The target is a DUF222 domain-containing protein from an unclassified Streptomyces, possibly just one domain of it.

Target sequence: MTPEADRMLNPERPTERLEEKAARLALLTPPGPALRLHEAAEKLRAAAEAAIEIQKVRGRAPDQWAYDLDNYLGGPIGVLCGLLSPELALDLADFLDATAADAVRQARMGGSEEAVTDGYPTTMARRILGERA

Starting minibinder, 88 residues: SLEEYTGKAKLIKLEGRYFLVFADAKDSDDEPVNLIALVIKNGDELVVLGADDLVDIPSDVEVLGNYEAKLKVDGDDYDLERTPLDDN

Co-folded model of the target and the binder:
């Protein structure tokens, strides 16, 4: 254990102080499109990973997702949900994160985040986060 | 004004957001400071959105990565250089 690691593990660690500081930092960081995209990506990724874990527990392979959802829900809803596989969700999350990183880089080079995020990236993120359009 | 901080940083996740926590980093005057930085994680890339000082370092938070890192702050602009540390 290094001295730095030991200080990181110091029991003088009020959880609410760290969580309060993290929350305050998030509030004080100017809200921007990149953070929104990243938060949507994380929400989507968490849901996809949970779904994949359930498939593993049930002994179901990834290519059985569409069949299983169609059987469970049926009709047009089952077909739509079957197309929205956990693997597709992970790909979309990766897309949103890459877009967010690019937006920050463009803003720092004299452009704007909006120049990268306007349109479908922002619309998708808002829908994933449950915000009204 | 340009500020520069160098030291070891730990990547953590709290409530769906990623942070880098610097313990006992050195500022440009070689004085110790603790920092927390809000980041976007894009695979192995970390993009800093903001930073602030930190009084104490938590001991029971899951650590997702350890780095030797340099954070440069110029107003609202942040530049992060980092190298993963070997697993301890």
């Amino acid at each position: 254990m290094t001295p730095e690691a030991d200080r990181m593990l110091n029991p003088e660690r009020p959880t609410e102080r760290l969580e309060e500081k993290a929350a305050r930092l998030a509030l004080l960081t100017p809200p921007g499109p990149a953070l929104r995209l990243h938060e949507a990506a994380e929400k989507l990724r968490a849901a996809a990973e949970a779904a994949i874990e359930i498939q593993k527990v049930r002994g179901r392979a990834p290519d059985q997702w569409a069949y299983d959802l169609d059987n469970y829900l049926g009709g047009p809803i089952g077909v739509l949900c079957g197309l929205l596989s956990p693997e597709l969700a992970l790909d979309l999350a990766d897309f949103l994160d890459a877009t967010a990183a690019d937006a920050v880089r463009q803003a720092r080079m004299g452009g704007s985040e909006e120049a990268v995020t306007d349109g479908y990236p922002t619309t998708m993120a808002r829908r994933i986060l449950g915000e009204r359009a | 004004s340009l500020e520069e901080y160098t030291g070891k940083a730990k990547l953590i996740k709290l409530e769906g957001r990623y942070f880098l926590v610097f313990a006992d980093a050195k500022d440009s005057d070689d004085e110790p400071v603790n920092l927390i930085a809000l980041v976007i994680k894009n695979g192995d890339e970390l993009v800093v959105l903001g930073a602030d000082d930190l009084v104490d370092i938590p001991s029971d938070v899951e650590v997702l990565g350890n780095y030797e890192a340099k954070l440069k702050v110029d107003g609202d602009d942040y530049d992060l250089e980092r190298t993963p540390l070997d697993d301890n």

Every structure and every effect on binding here is a computational prediction, not a measurement.

Candidate 1 mutates the binder from R to T at position 17 and L to A at position 49. If these mutations go ahead, the baseline, currently the starting design, is predicted to be the better binder. R17 lies against target A26 and forms a salt bridge with E39, while binder L49 contacts target L35 and V104. The variant cannot be placed reliably. Losing either the charge pair or the nonpolar bulk could be responsible.

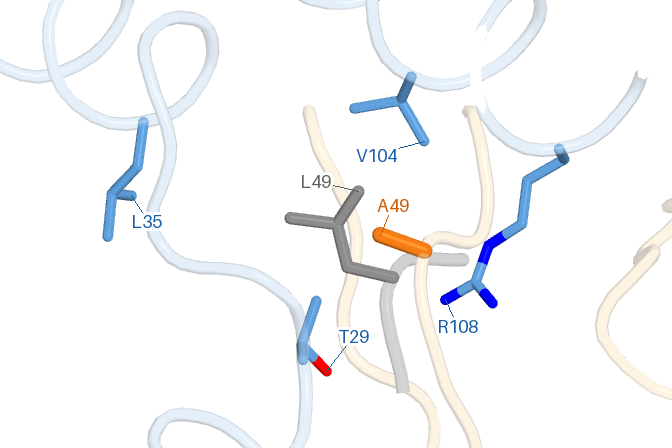
L to A at position 49 near target T29, L35, V104 and R108, with the old side chain gray, the new one orange and target residues blue. Each close-up shows one of several predicted models, with close polar atoms joined by dashes; the discussion ignores those that don't recur across predictions.

In candidate 2, with L to K at position 38 and I to H at position 40, predicted recognition of the target is poorer than in the baseline. L38 rests on target L25 and T29, and binder I40 on target A34, H38 and A100. No dependable pose emerges, but this largely nonpolar patch probably makes a poor home for charged or polar replacements.

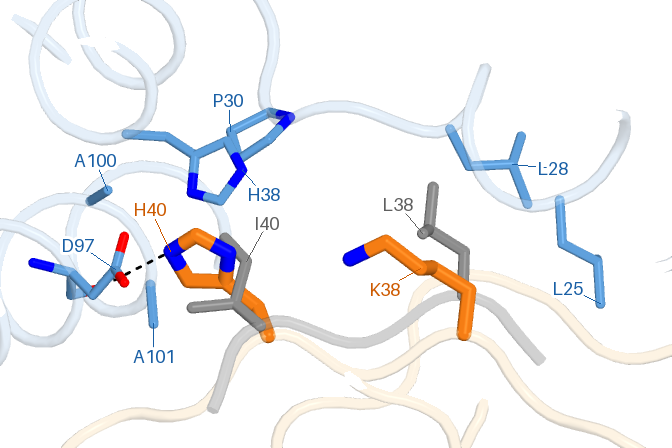
I to H at position 40 and L to K at position 38, with target L25, H38 and A100.

Candidate 3 combines K to N at position 8 with E to K at position 45. Basically, the pair pushes predicted binding downward. K8 has no persistent target partner, whereas E45 forms a salt bridge with target R105. The new geometry is uncertain, though the charge reversal plausibly turns attraction into repulsion.

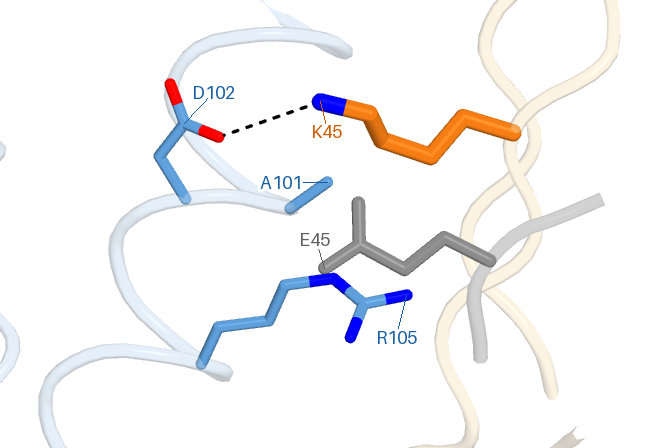
E to K at position 45, with target A101, D102 and R105.

Candidate 4 carries D to Y at position 53 and Y to W at position 78. It seems from the prediction to bind about as strongly as the baseline, which is retained. Position 53 loses its salt bridge to target K21, and position 78 its packing against target R108. Each keeps its backbone hydrogen bond to the same partner, which may explain the tolerance.

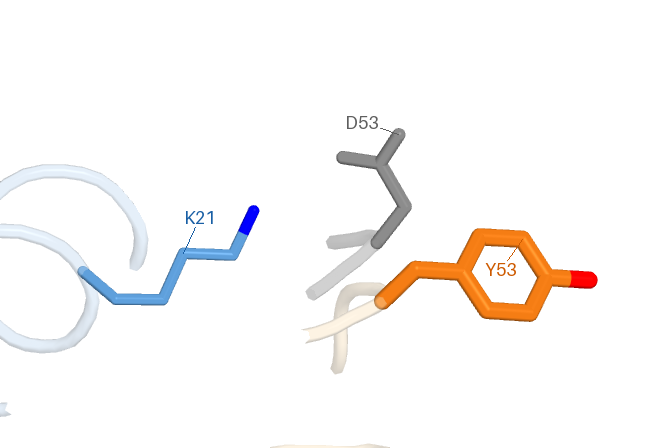
D to Y at position 53, with target K21.

Candidate 5, the binder with K to A at position 10 and V to D at position 47, is a weaker predicted hit than the baseline. K10 makes no lasting contact, but V47 sits against target A101 and V104. Burying a carboxylate there is likely to be costly, although the variant has no reliable pose to confirm this.

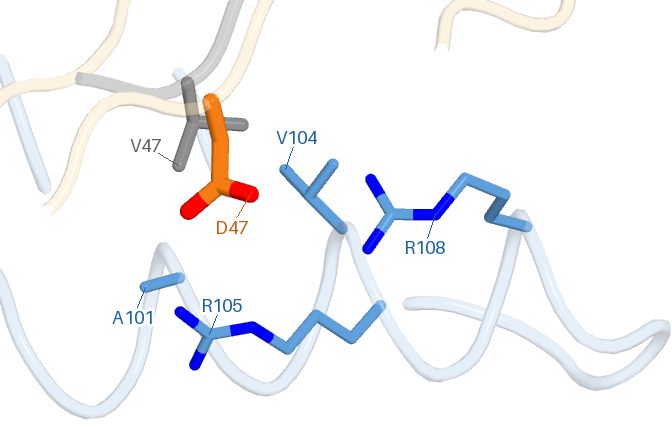
V to D at position 47, with target A101, V104, R105 and R108.

Predicted affinity for candidate 6 (I to V at position 57): no real departure from the baseline. Neither side chain engages the target steadily from this loop position. A hydrogen bond between binder Y18 and target E42 disappears at no evident cost. The mutation is not kept.

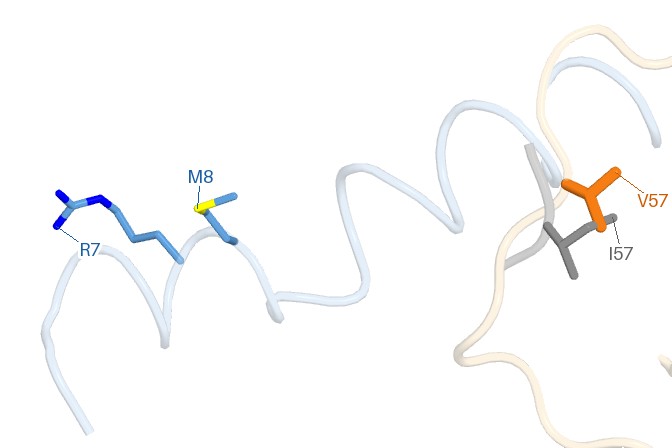
I to V at position 57, with target R7 and M8.

If candidate 7, V to D at position 48, goes ahead, the baseline is expected to remain the better binder. V48 hydrogen-bonds to target R108 through its backbone, which aspartate could also do, yet the variant finds no convincing placement. Valine favors a beta strand much more than aspartate does, so the mutation may unsettle the strand that presents this bond.

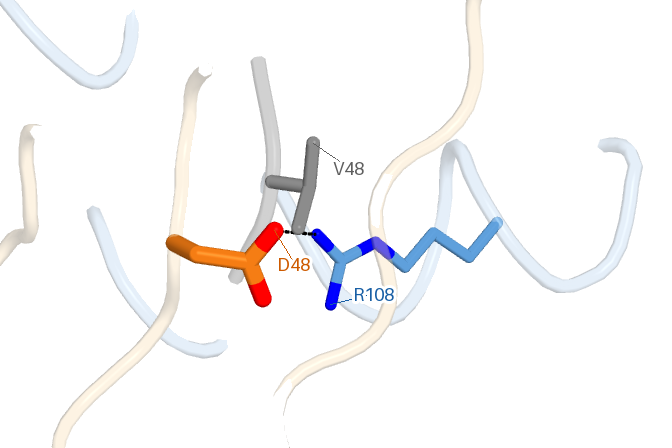
V to D at position 48, with target R108.

In candidate 8, with N to M at position 42 and G to R at position 50, modelled recognition is poorer than in the baseline. N42 lies against target D97, A98 and A101, and binder G50 only grazes target L25 and T29. The variant's pose is unresolved. Either long side chain might fit badly where a shorter residue sits.

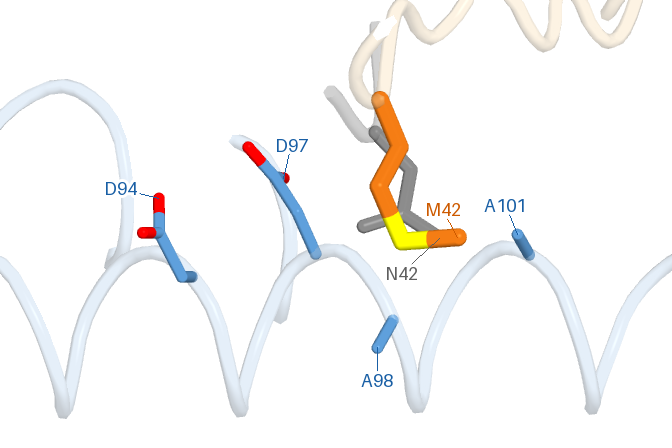
N to M at position 42, with target D94, D97, A98 and A101.

Candidate 9 brings Y to T at position 18, I to N at position 40, E to Q at position 45 and P to Y at position 58. Together they push computed binding downward. In the baseline, Y18 contacts target H38 and hydrogen-bonds to E42. Binder I40 fills the patch around target A100, binder E45 pairs with target R105, and binder P58 touches target L18. With so much altered and no trustworthy pose, no single mutation can be blamed.

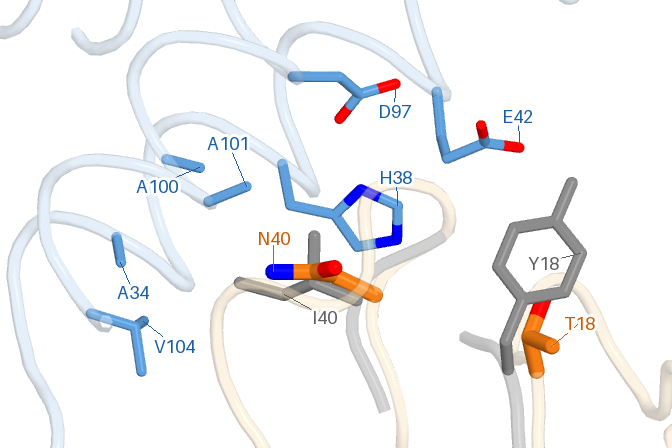
I to N at position 40 and Y to T at position 18, laid onto the earlier design's pose, with target H38, E42 and A100.

Candidate 10 has K to Y at position 10 and I to V at position 57. Its predicted binding seems about as strong as the baseline's. Neither position holds a steady target contact before or after, consistent with both lying outside the interface. The starting design remains the baseline.

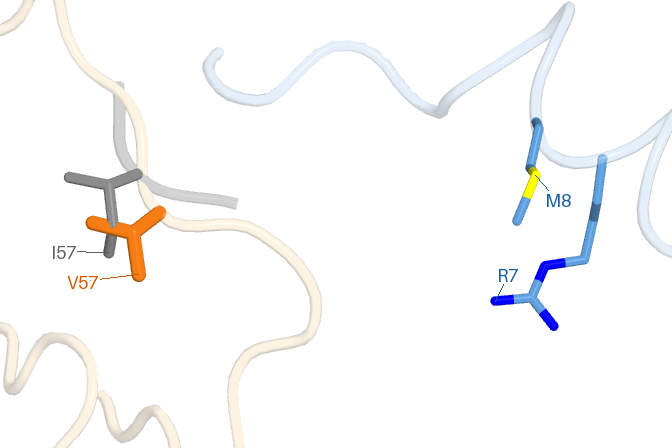
I to V at position 57, shown with target R7 and M8.

Candidate 11, the binder with L to G at position 54, is a stronger predicted hit and becomes the baseline. L54 leans on target L18 and K21, a job that binder V55 takes over in the variant. Binder G54 and D56 now make backbone-to-backbone hydrogen bonds with target E16, while binder Y18 loses its bond to target E42. Glycine's flexibility probably lets the loop settle differently against the target.

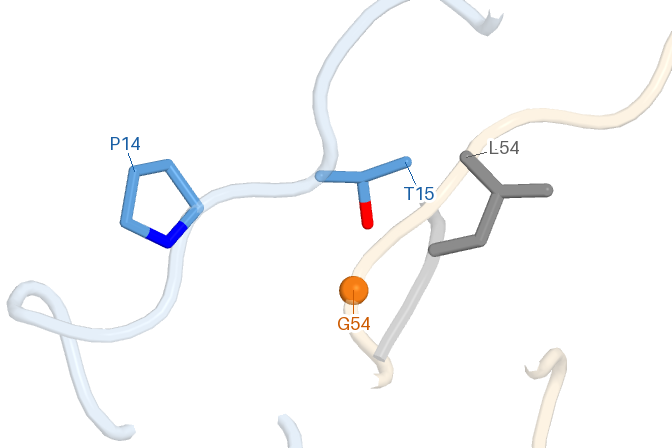
L to G at position 54, with the earlier binder laid onto the variant's pose near target P14 and T15.

Predicted affinity for candidate 12 (G to L at position 54, D to E at position 56): a decline from the baseline. L54 reclaims target L18 and K21 from binder V55, and the backbone bonds to target E16 vanish, with binder E56 only brushing that region. A restored salt bridge from binder D53 to target K21 does not compensate. This looks like the previous loop rearrangement in reverse.

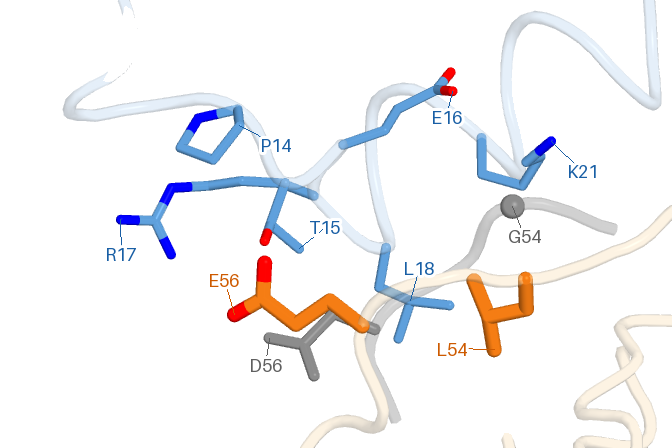
D to E at position 56 and G to L at position 54, with target E16, R17, L18 and K21.

Candidate 13 makes I to W at position 40 and D to I at position 52. If both go ahead, the baseline is predicted to bind better. W40 still reaches target H38 and A100 but exchanges A34 for A101, which binder N42 and V47 no longer touch. Binder V48 also loses its backbone bond to target R108, suggesting that the large ring crowds its neighbors. I52 gains contact with target L25 but gives up the salt bridge to K21, another possible cost.

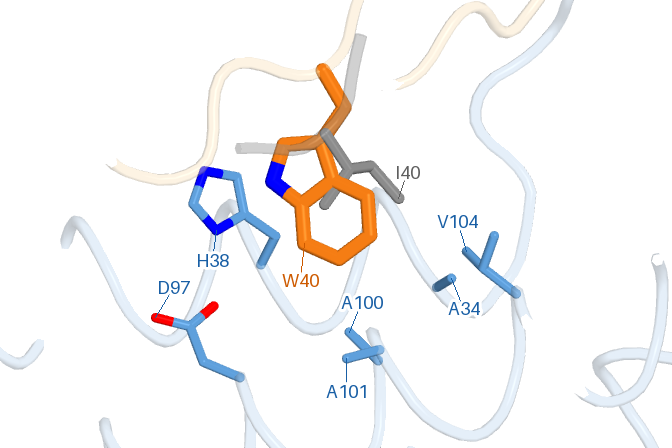
I to W at position 40, with target A34, H38, A100 and A101.

In candidate 14, with D to E at position 27 and E to Q at position 31, computed recognition roughly equals that of the baseline. E27 gains a salt bridge to target R7, and position 31 loses a glancing contact with target E4. A peripheral charge pair apparently adds little, and neither mutation is carried forward.

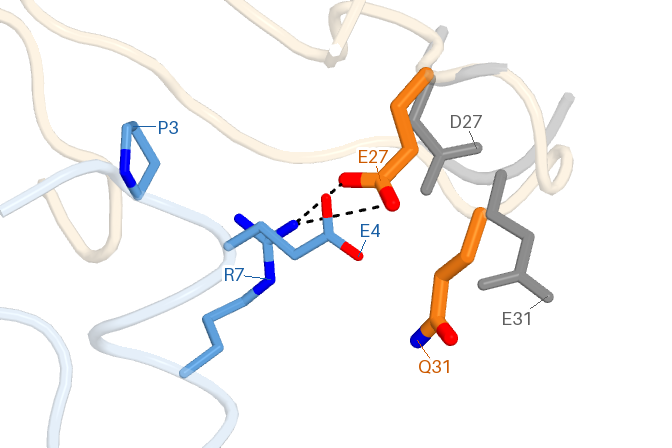
D to E at position 27 and E to Q at position 31, with target P3, E4 and R7.

Candidate 15 pairs L to K at position 14 with Y to Q at position 78. This pushes predicted binding sharply downward. Baseline L14 nestles against target L18 and E19, and the binder's Y78 backbone bonds to target R108. The variant has no credible pose. Loss of nonpolar cover for target L18 is a plausible cause, as is removal of the aromatic ring at position 78.

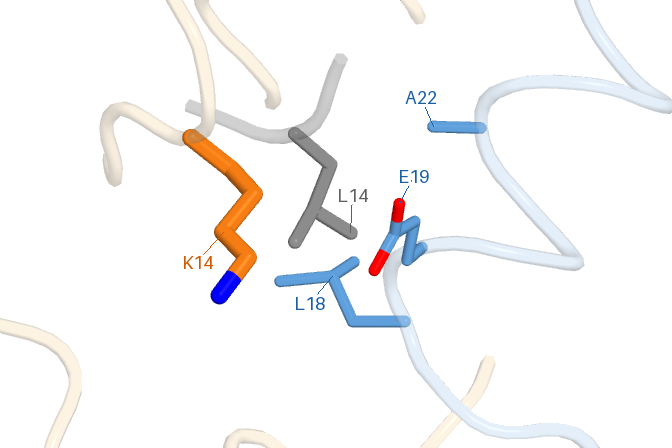
L to K at position 14, with target L18, E19 and A22.

Candidate 16 introduces G to Y at position 16 and R to W at position 17. As modelled, it seems to bind far less strongly than the baseline. Y16 meets target E42 and makes a backbone bond to H38. Binder W17 lies across target L35, H38 and E39, without arginine's salt bridge. Elsewhere, binder G54 and D56 lose their bonds to target E16, and binder D52 its packing on target K21. The added bulk may buy local contact at the expense of the wider fit.

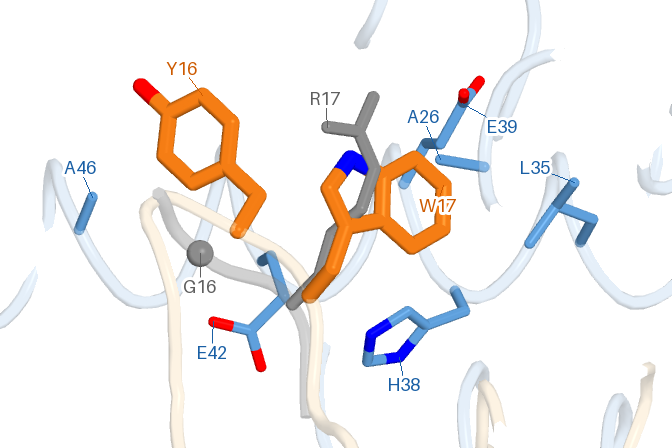
R to W at position 17 and G to Y at position 16, with target L35, H38, E39 and E42.

Candidate 17, the binder with F to Y at position 19 and G to N at position 50, is a stronger predicted hit, and both mutations join the baseline. Y19 preserves the ring's contact with target A22 and L25 and adds a hydrogen bond to the A22 backbone. Where glycine hardly reaches, N50 rests on target L25 and T29 and hydrogen-bonds to T29. Modest additions that combine packing with a polar partner appear to suit this surface, even though binder Y78 loses its bond to target R108. Their separate contributions are unknown.

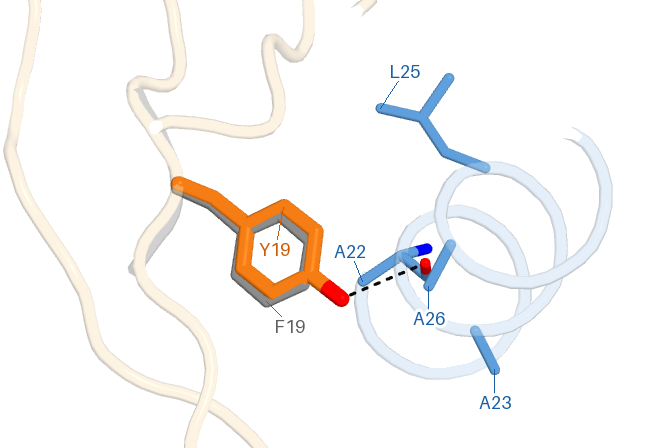
F to Y at position 19, with target A22, A23, L25 and A26.

Predicted affinity for candidate 18 (P to E at position 32, L to W at position 38): an improvement over the baseline, so both are kept. Position 32 has no steady target contact either way. W38 retains leucine's partners, target L25 and T29, and extends to A26, L35 and H38. The pose shifts, and binder R17 replaces K13 as the salt-bridge partner of target E42. The broad ring probably fills this site better, though removing a proline from the strand could also help.

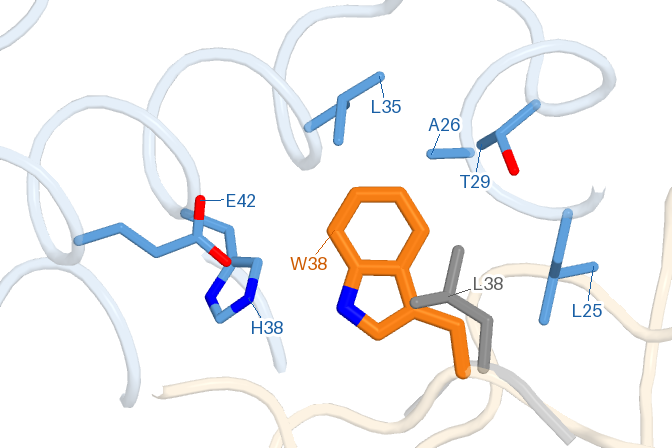
L to W at position 38, with target L25, A26, T29, L35 and H38.

Candidate 19 carries N to D at position 42, D to E at position 56, I to V at position 57 and E to D at position 62. If these go ahead, the baseline is predicted to be outperformed, and all are adopted. D42 stays on target A98, adds A101 and forms a salt bridge with R105, despite the nearby negative charge of target D102. Binder V48 and Y78 regain contact with target R108 as binder D79 loses its salt bridge there. The mutated loop residues have no stable target partners, so D42 offers the most visible explanation, but its effect is not isolated.

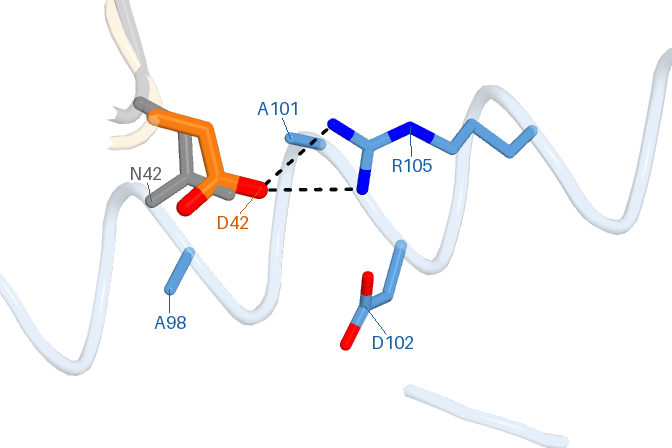
N to D at position 42, with target A98, A101, D102 and R105.

Candidate 19 is the best design overall, with a confidently modelled interface and far better predicted binding than the start. It accumulates Y19, E32, W38, D42, N50, G54, E56, V57 and D62.

Final sequence: SLEEYTGKAKLIKLEGRYYLVFADAKDSDDEEVNLIAWVIKDGDELVVLNADDGVEVPSDVDVLGNYEAKLKVDGDDYDLERTPLDDN

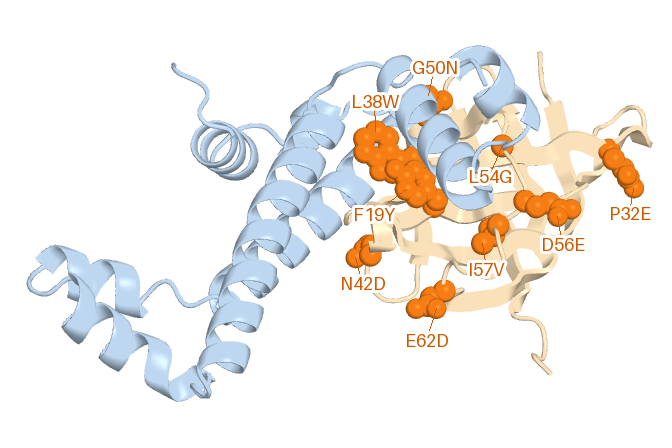
The final complex, with the target pale blue, the binder pale orange and side chains that differ from the start as orange spheres.

The predictions favor a binder that lays a largely nonpolar sheet across the target's helices. At its center, aromatic Y19 and W38 join I36 to cover the surface around target A22, L25 and L35, while compact, polar N50 bonds to target T29. Medium-sized hydrophobic residues suit positions 40 and 47, facing target A100, A101 and V104. Binder I12, L14, V55 and P58 surround target L18, with glycine at position 54 apparently helping the loop fit.

Around this core, the predictions favor complementary charges: binder R17 toward target E42, and acidic residues at positions 42 and 45 toward target R105. They favor valine over aspartate at position 48, whose backbone meets target R108.

The changes to avoid are less certain, since most come from combined mutations. They include charged or polar residues at binder positions 14, 38, 40 and 47, a positive charge at 45, and large aromatics at 16, 17 or 40. Extra bulk appears useful only where it fills available space while preserving the wider fit.